Student: The target is an MmcQ/YjbR family DNA-binding protein from Actinomycetota, possibly just one domain, and the binder is an antibody Fv.

Target: MNEELLAELRRLPDVEVERSQWTGEPAIWIDGREIVHAHGDWVEIRLTGKLINRLDDERALRRARASDWVMVDKAEHAFVLELTRQALEANRRTD

Starting Fv: VH: QVQLVQSGAEVKKPGASVKVSCKVSGYTSDSYFIHWVRQAPGKGLEWMGGFDVGDDAAIYAQKFQGRVTMTEDTSTDTAYMELSSLRSEDTAVYYCATNGDSDTGEFGFVPWGQGTLVTVSS VL: QSVVTQPPSVSAAPGQKVTISCSGSSSDFGKMFISWYQQLPGTAPKLLIYDDNKRPSGIPDRFSGSKSGTSATLGITGLQTGDEADYYCGTEGSGTTGDVFGGGTKLTVL

Here is the predicted structure of the unmutated complex.
Amino acid sequence: MNEELLAELRRLPDVEVERSQWTGEPAIWIDGREIVHAHGDWVEIRLTGKLINRLDDERALRRARASDWVMVDKAEHAFVLELTRQALEANRRTD
Amino acid sequence: QVQLVQSGAEVKKPGASVKVSCKVSGYTSDSYFIHWVRQAPGKGLEWMGGFDVGDDAAIYAQKFQGRVTMTEDTSTDTAYMELSSLRSEDTAVYYCATNGDSDTGEFGFVPWGQGTLVTVSS
Amino acid sequence: QSVVTQPPSVSAAPGQKVTISCSGSSSDFGKMFISWYQQLPGTAPKLLIYDDNKRPSGIPDRFSGSKSGTSATLGITGLQTGDEADYYCGTEGSGTTGDVFGGGTKLTVL
């Protein structure tokens, strides 16, 4: 992720910025779960299957035919922020 | 370790249905997908569809739409694939597989069940 | 029809390197993620590579993957007789249609 996007994501509530399990680069975590990381020209965001099934926006490409991750072009900063807010809500732990 | 254990081999007549089970154990995530892939004798792998356990919803390959039903029983952690209106060309080994653990970010089909041979003959 | 095409067979001697190709004909190939599976005789497939080039835990680094243009490649170095198997590429990603798997490639280690 570029520095501007990372700075914006870091301001979201309860977000932790830690190294990605895959890349070793900065990634977004909530309650011990990695939910956003960069991957080539993409930013990948962990949502839920239900949320992705209802998501009617061609900017979000499902990571696999059956997956709880989507890919978004890394230039789509506002959309990444929007989806990350939803990912935070979906991945918060209550325990 | 995650393990998938499938039901035993089946012999069916044309026009019948078959229901193959896949018991999942050792999975730590409560949101994962069960996929079904078949392989006819001497042939390649053919994806049939996937079931989203967290959503209780299925996605079927177009070729099987209308003939396949995929379900899961959360009380027994057992997934099911039912294929109806069987034909001789449905003779195959049927595999279940999970997609990788979303908490680790591994993608692709792992692990796989041992396979279930379904033979369709007169 | 498969989204991708594989050669039906390849062969190489023990200790050598072999590559297996997975060629896409769709304009969507760049949006796909390519995986590779090994199927030993009489066994279920085993994931070798996901995300074009990443190895799951437990897969030795003599297995590698790459993707460029309309082609993806599985590379195997230090060939062993136990590598004799069928190898499948798989396709994932939003917008993909058709079969998930390529037709498979039989590797013979001579």
């Amino acid at each position: 992720m570029n520095e501007e996007l990372l700075a914006e994501l870091r301001r979201l509530p309860d977000v932790e910025v830690e190294r990605s399990q895959w890349t070793g680069e900065p990634a977004i975590w909530i309650d011990g779960r990695e939910i956003v990381h960069a991957h080539g020209d993409w930013v990948e965001i962990r949502l839920t299957g239900k949320l992705i099934n209802r998501l009617d926006d061609e900017r979000a490409l499902r990571r696999a035919r059956a997956s709880d991750w989507v890919m978004v072009d890394k230039a789509e900063h506002a959309f990444v922020l929007e989806l990350t807010r939803q990912a935070l809500e979906a991945n918060r732990r209550t325990d | 370790q995650v393990q998938l254990v499938q039901s035993g081999a089946e012999v069916k007549k044309p026009g019948a249905s078959v229901k193959v089970s896949c018991k999942v154990s050792g999975y730590t995530s409560d949101s994962y997908f069960i996929h079904w892939v078949r392989q006819a004798p001497g042939k390649g792998l053919e994806w049939m569809g996937g079931f989203d356990v967290g959503d209780d919803a299925a996605i079927y390959a177009q070729k099987f739409q209308g003939r396949v039903t995929m379900t899961e029983d959360t009380s027994t952690d057992t997934a099911y694939m039912e294929l109806s209106s069987l034909r001789s060309e449905d003779t195959a080994v049927y595999y279940c597989a999970t997609n990788g653990d979303s908490d680790t970010g591994e993608f692709g089909f792992v692990p796989w069940g041992q396979g279930t041979l379904v033979t369709v003959s007169s | 029809q498969s989204v991708v095409t594989q050669p039906p067979s390849v062969s190489a001697a023990p200790g050598q390197k072999v590559t297996i190709s997975c060629s896409g004909s769709s304009s969507d190939f760049g949006k796909m993620f390519i995986s590779w599976y090994q199927q030993l005789p009489g066994t279920a497939p085993k994931l070798l590579i996901y995300d074009d080039n990443k190895r799951p835990s437990g897969i030795p680094d003599r297995f590698s993957g790459s993707k460029s243009g309309t082609s993806a490649t599985l590379g195997i170095t230090g060939l062993q007789t136990g590598d004799e198997a069928d190898y499948y590429c798989g396709t994932e990603g939003s917008g993909t249609t058709g079969d998930v798997f390529g037709g498979g490639t039989k590797l013979t280690v001579l």

Where do they meet?

Tutor: Mainly at the target's loop from L61 to D68, rich in arginine, and at strand residues including H39, W42, R46, W69 and M71. Every structure and binding effect here is computed, not measured. Numbering is sequential along each chain; antibody residues are marked heavy or light, and the rest are the target's.

Student: What does heavy F107E + light G93E do?

Tutor: It is predicted to impair binding. Heavy F107, in CDR-H3, lies against R63 and W69, while light G93 grazes R62 and R63. The mutant has no reliable pose, but a carboxylate is plausibly a poor substitute for aromatic packing.

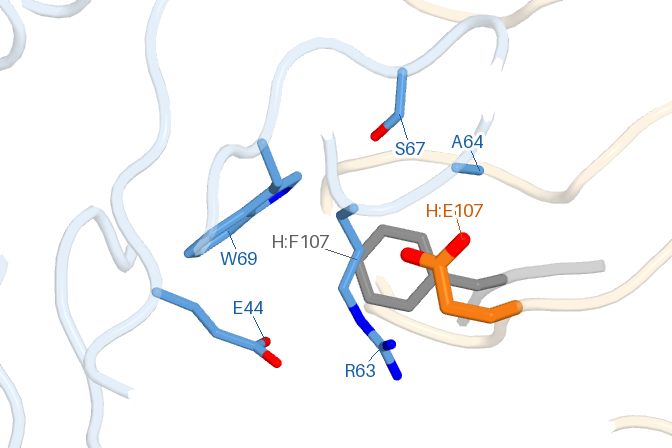
Heavy F107E near R63 and W69, with the old side chain gray, the new one orange and target residues blue. Dashes in these pictures mark polar contacts in a single prediction; the text goes by what most predictions agree on, which may be fewer bonds.

Student: And heavy S31D + light F33W?

Tutor: Predicted binding is about the same. In CDR-L1, light W33 keeps the packing against H39, R63 and M71, adds W42 and hydrogen-bonds to E44. Heavy D31 gains a salt bridge to R46 but sits near negative D68, and heavy D103 loses its bridge to R33. These effects may cancel.

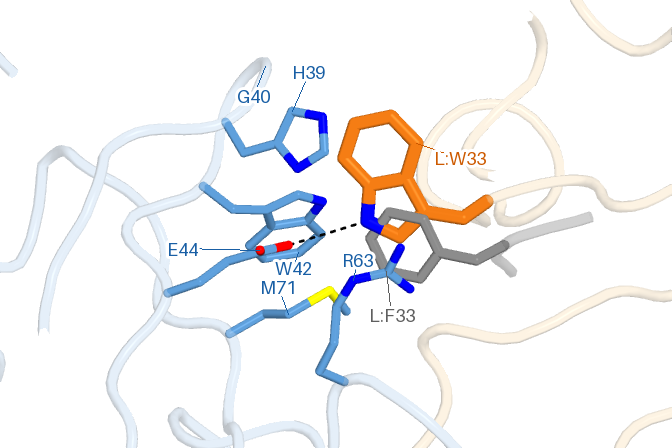
Light F33W among H39, W42, E44, R63 and M71.

Student: What about light D51Q + light S94M?

Tutor: A predicted loss. Light D51, in CDR-L2, touches H39 and forms a salt bridge with R63, which neutral glutamine cannot do. Light S94 bonds to R62 backbone to backbone. Without a dependable mutant pose, the cause stays uncertain.

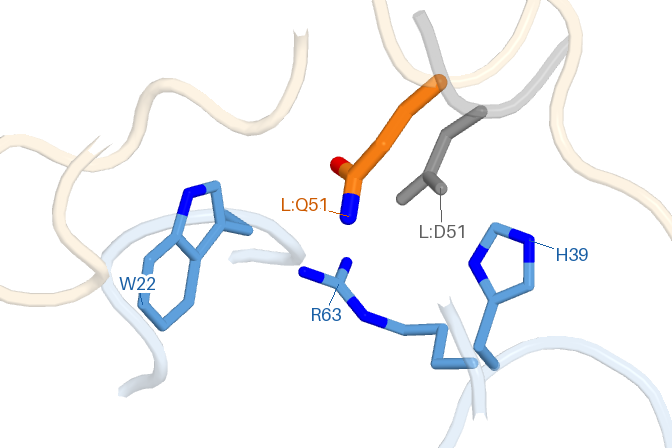
Light D51Q beside W22, H39 and R63.

Student: How does heavy F33L + heavy T104N fare?

Tutor: It is computed to be roughly neutral. Leucine keeps the CDR-H1 contact with S67 and adds A64, suggesting the ring is dispensable here. Heavy T104 only brushes Q21, and asparagine finds no steady partner.

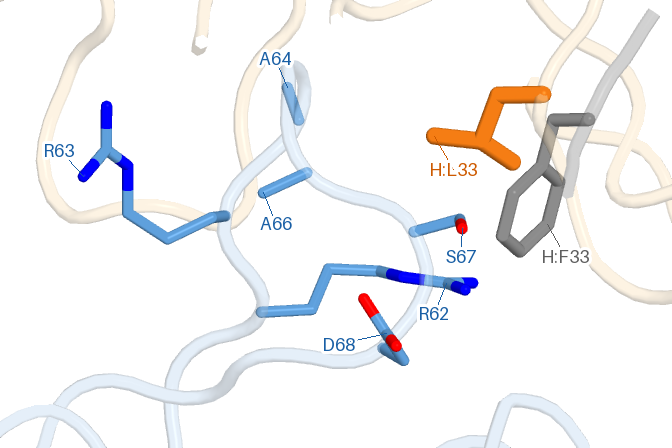
Heavy F33L near A64 and S67.

Student: And heavy T104W + heavy E106K?

Tutor: That mutant is predicted to bind more weakly. Neither CDR-H3 residue has much target contact beforehand, and the new pose is uncertain, so contacts don't explain it.

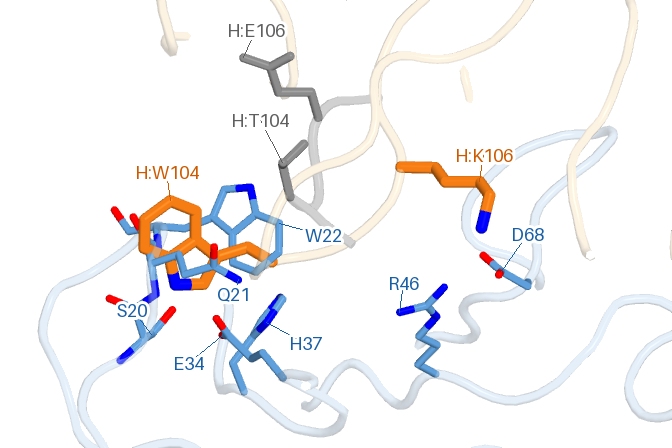
Heavy T104W + heavy E106K laid onto the earlier pose, near Q21, W22 and R46.

Student: What happens with heavy E106Y + light T91S?

Tutor: Little changes in predicted binding, so the starting Fv remains the current lead. Tyrosine just reaches W22, and light S91 lacks threonine's backbone hydrogen bond to R65. New packing elsewhere against A66 and L61 may offset lost bonds to D68 and R33.

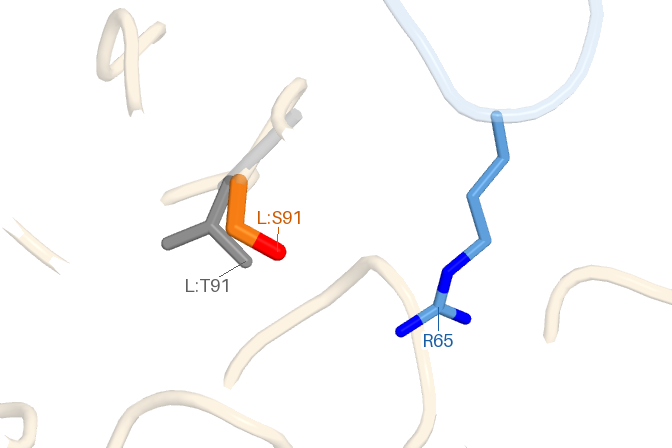
Light T91S beside R65.

Student: And heavy D55G + light K31R?

Tutor: A predicted gain, and this becomes the current lead. Light K31, in CDR-L1, merely grazes M71; arginine forms salt bridges with D41 and D73, rests against W42 and bonds to it through the backbone. Its broad guanidinium group probably suits that acidic pair. In CDR-H2, heavy G55 trades the K50 contacts for a backbone hydrogen bond to N53, while heavy S31 gains bonds to S67 and D68. Either replacement could contribute.

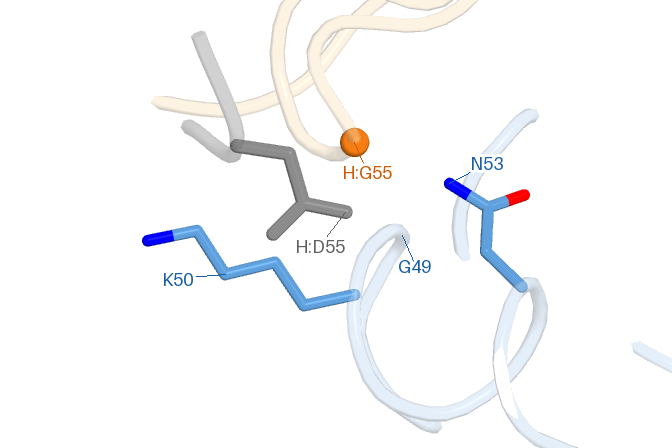
Heavy D55G near G49, K50 and N53.

Student: What about light R31K + light S94N?

Tutor: It is predicted to bind worse than the current lead. Lysine keeps the W42 contacts but loses the bridges to D41 and D73, while light residue 94 stays peripheral. Positive charge alone seems insufficient.

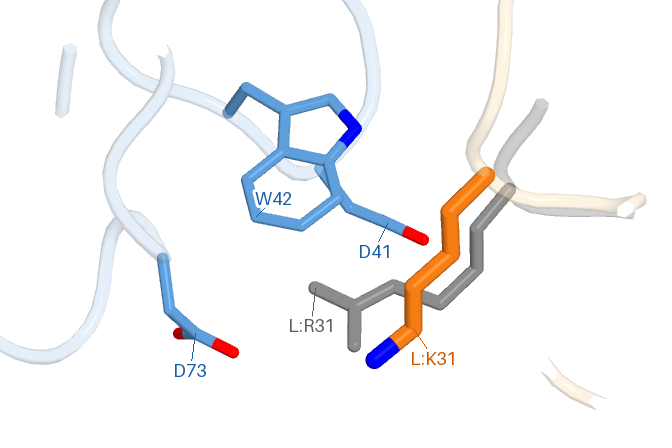
Light R31K with D41, W42 and D73.

Student: And light F33W + light E92R?

Tutor: A large predicted loss, with no trustworthy pose. Light E92, in CDR-L3, pairs with R63, lies against R65 and bonds to the A64 backbone, so arginine there probably meets repulsion. Light F33W appears tolerated in the earlier mutant, which casts suspicion on the charge reversal without isolating it.

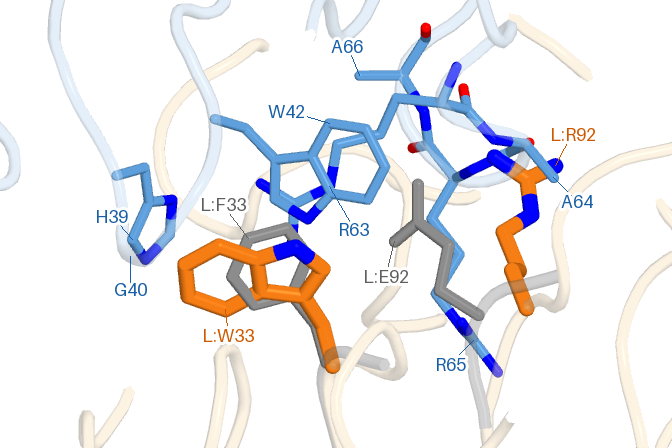
Light F33W + light E92R laid onto the earlier pose, near H39, W42, R63 and R65.

Student: How about heavy G55N + heavy S102H?

Tutor: The pair is computed to be unfavorable. Heavy N55 touches K50 instead of bonding to N53. Where serine rests against D68, histidine hydrogen-bonds to it and reaches W69. The pose shifts too, exchanging contacts along R65 to S67, so no single cause stands out.

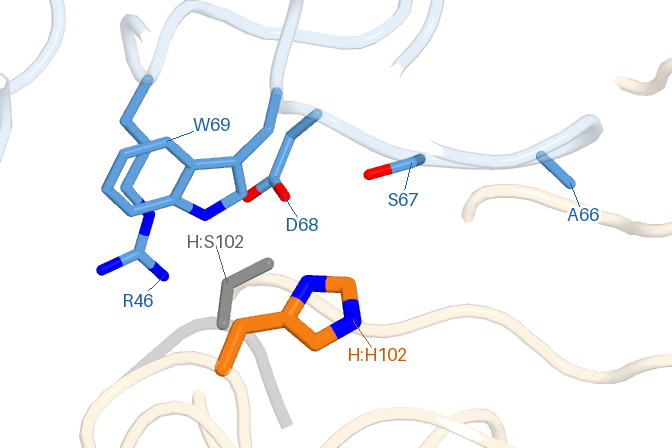
Heavy S102H near R46, D68 and W69.

Student: And heavy D103Y + heavy F107N?

Tutor: It is predicted to bind far more weakly. Heavy D103 forms a salt bridge with R46, and heavy F107 nestles among W22, R63, A66 and W69. The mutant cannot be placed confidently, but removing that charge and that ring plausibly undermines CDR-H3's hold.

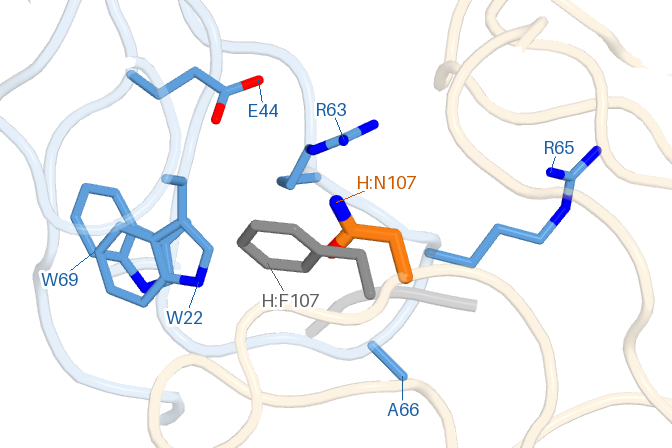
Heavy F107N among W22, R63, A66 and W69.

Student: What does light R31K + light G93A do?

Tutor: It is predicted to impair binding. Lysine here keeps none of arginine's steady contacts, alanine skims A64 just as glycine does, and heavy-chain contacts with N53 and D68 disappear. This again suggests a preference for arginine beside D41 and D73.

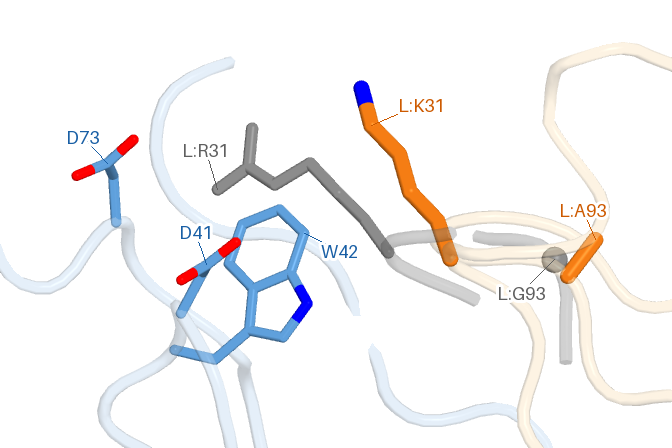
Light R31K + light G93A, with D41, W42 and D73.

Student: And heavy S31N + heavy F109M?

Tutor: This mutant is predicted to bind far more tightly and becomes the current lead. Yet heavy N31, in CDR-H1, gives up hydrogen bonds to S67 and D68 for glancing contacts around K50 and R62, and heavy M109, in CDR-H3, loses the ring's packing against R65. The pose shifts: heavy F33 now meets R65, and heavy N99 and heavy F107 meet A64, while heavy D52 loses its bridge to R62 and heavy G55 its bond to N53. The new seating may fit the loop better, but the replaced residues' own contacts don't explain the gain.

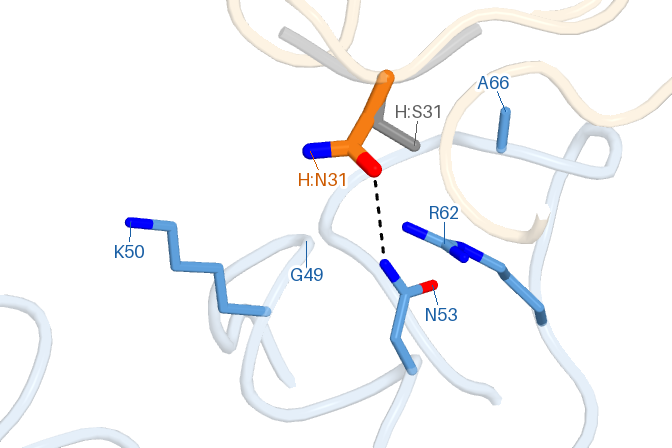
Heavy S31N near K50, N53 and R62, with the old binder laid onto the new pose.

Student: What about heavy N99R + light G95R?

Tutor: It is computed to be strongly unfavorable. Heavy R99, in CDR-H3, leaves A64 for S67 and a salt bridge with D68, while light R95, in CDR-L3, loses glycine's backbone bond to R65. The pose moves, separating heavy F33 from R65 and heavy F107 from A64. Bulky cations may fit poorly around this basic loop, despite the new bridge.

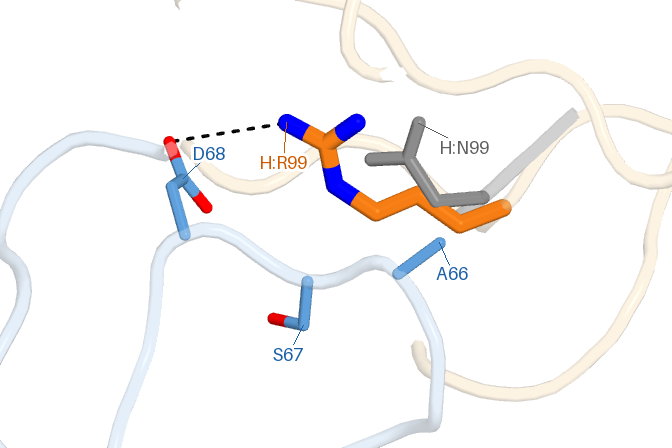
Heavy N99R near A66, S67 and D68, with the old binder laid onto the new pose.

Student: And light R31W + light F33Y?

Tutor: That one is predicted to bind much worse, and no reliable pose emerges. Tryptophan cannot reproduce arginine's bridges to D41 and D73, and tyrosine adds a hydroxyl where light F33 sits among H39, W42, R63 and M71. Either could be costly.

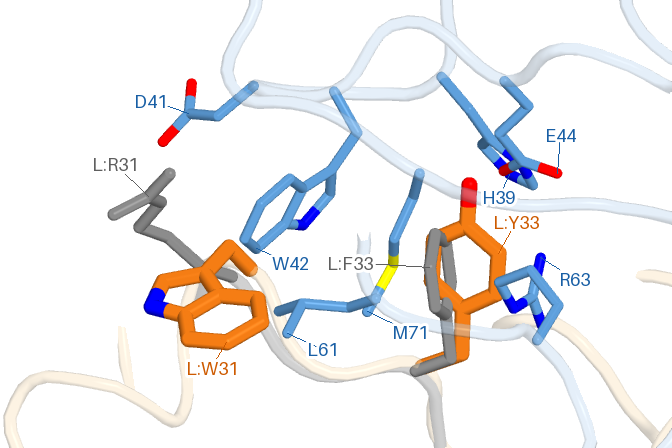
Light R31W + light F33Y laid onto the earlier pose, near H39, D41, W42, R63 and M71.

Student: Which design is best overall?

Tutor: The one carrying heavy S31N + heavy D55G + heavy F109M + light K31R. It is predicted to bind far better than the start, with moderate confidence in its modelled interface.

Final Fv: VH: QVQLVQSGAEVKKPGASVKVSCKVSGYTSDNYFIHWVRQAPGKGLEWMGGFDVGGDAAIYAQKFQGRVTMTEDTSTDTAYMELSSLRSEDTAVYYCATNGDSDTGEFGMVPWGQGTLVTVSS VL: QSVVTQPPSVSAAPGQKVTISCSGSSSDFGRMFISWYQQLPGTAPKLLIYDDNKRPSGIPDRFSGSKSGTSATLGITGLQTGDEADYYCGTEGSGTTGDVFGGGTKLTVL

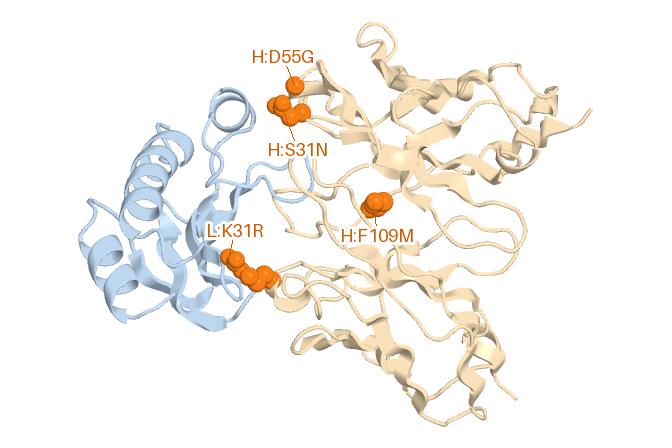
The final complex, with the target pale blue, the binder pale orange and side chains that differ from the start as orange spheres.

Student: So what does this target want from a binder?

Tutor: The predictions favor charges matched patch by patch: arginine at light 31 for D41 and D73, and acids facing the target's arginines, with light D51 and light E92 at R63, light D99 at R65 and heavy D103 at R46. They also favor aromatic packing, from light F33 against H39, W42, R63 and M71, and from heavy F107 against R63, A64 and W69. Heavy N31 with heavy M109 is favored too, perhaps through the pose.

Because replacements come in pairs, each preference is an inference. Still, the predictions argue against lysine or tryptophan at light 31, polar residues at heavy 107, removing the acids that pair with arginines, and adding arginines against the loop from R63 to R65.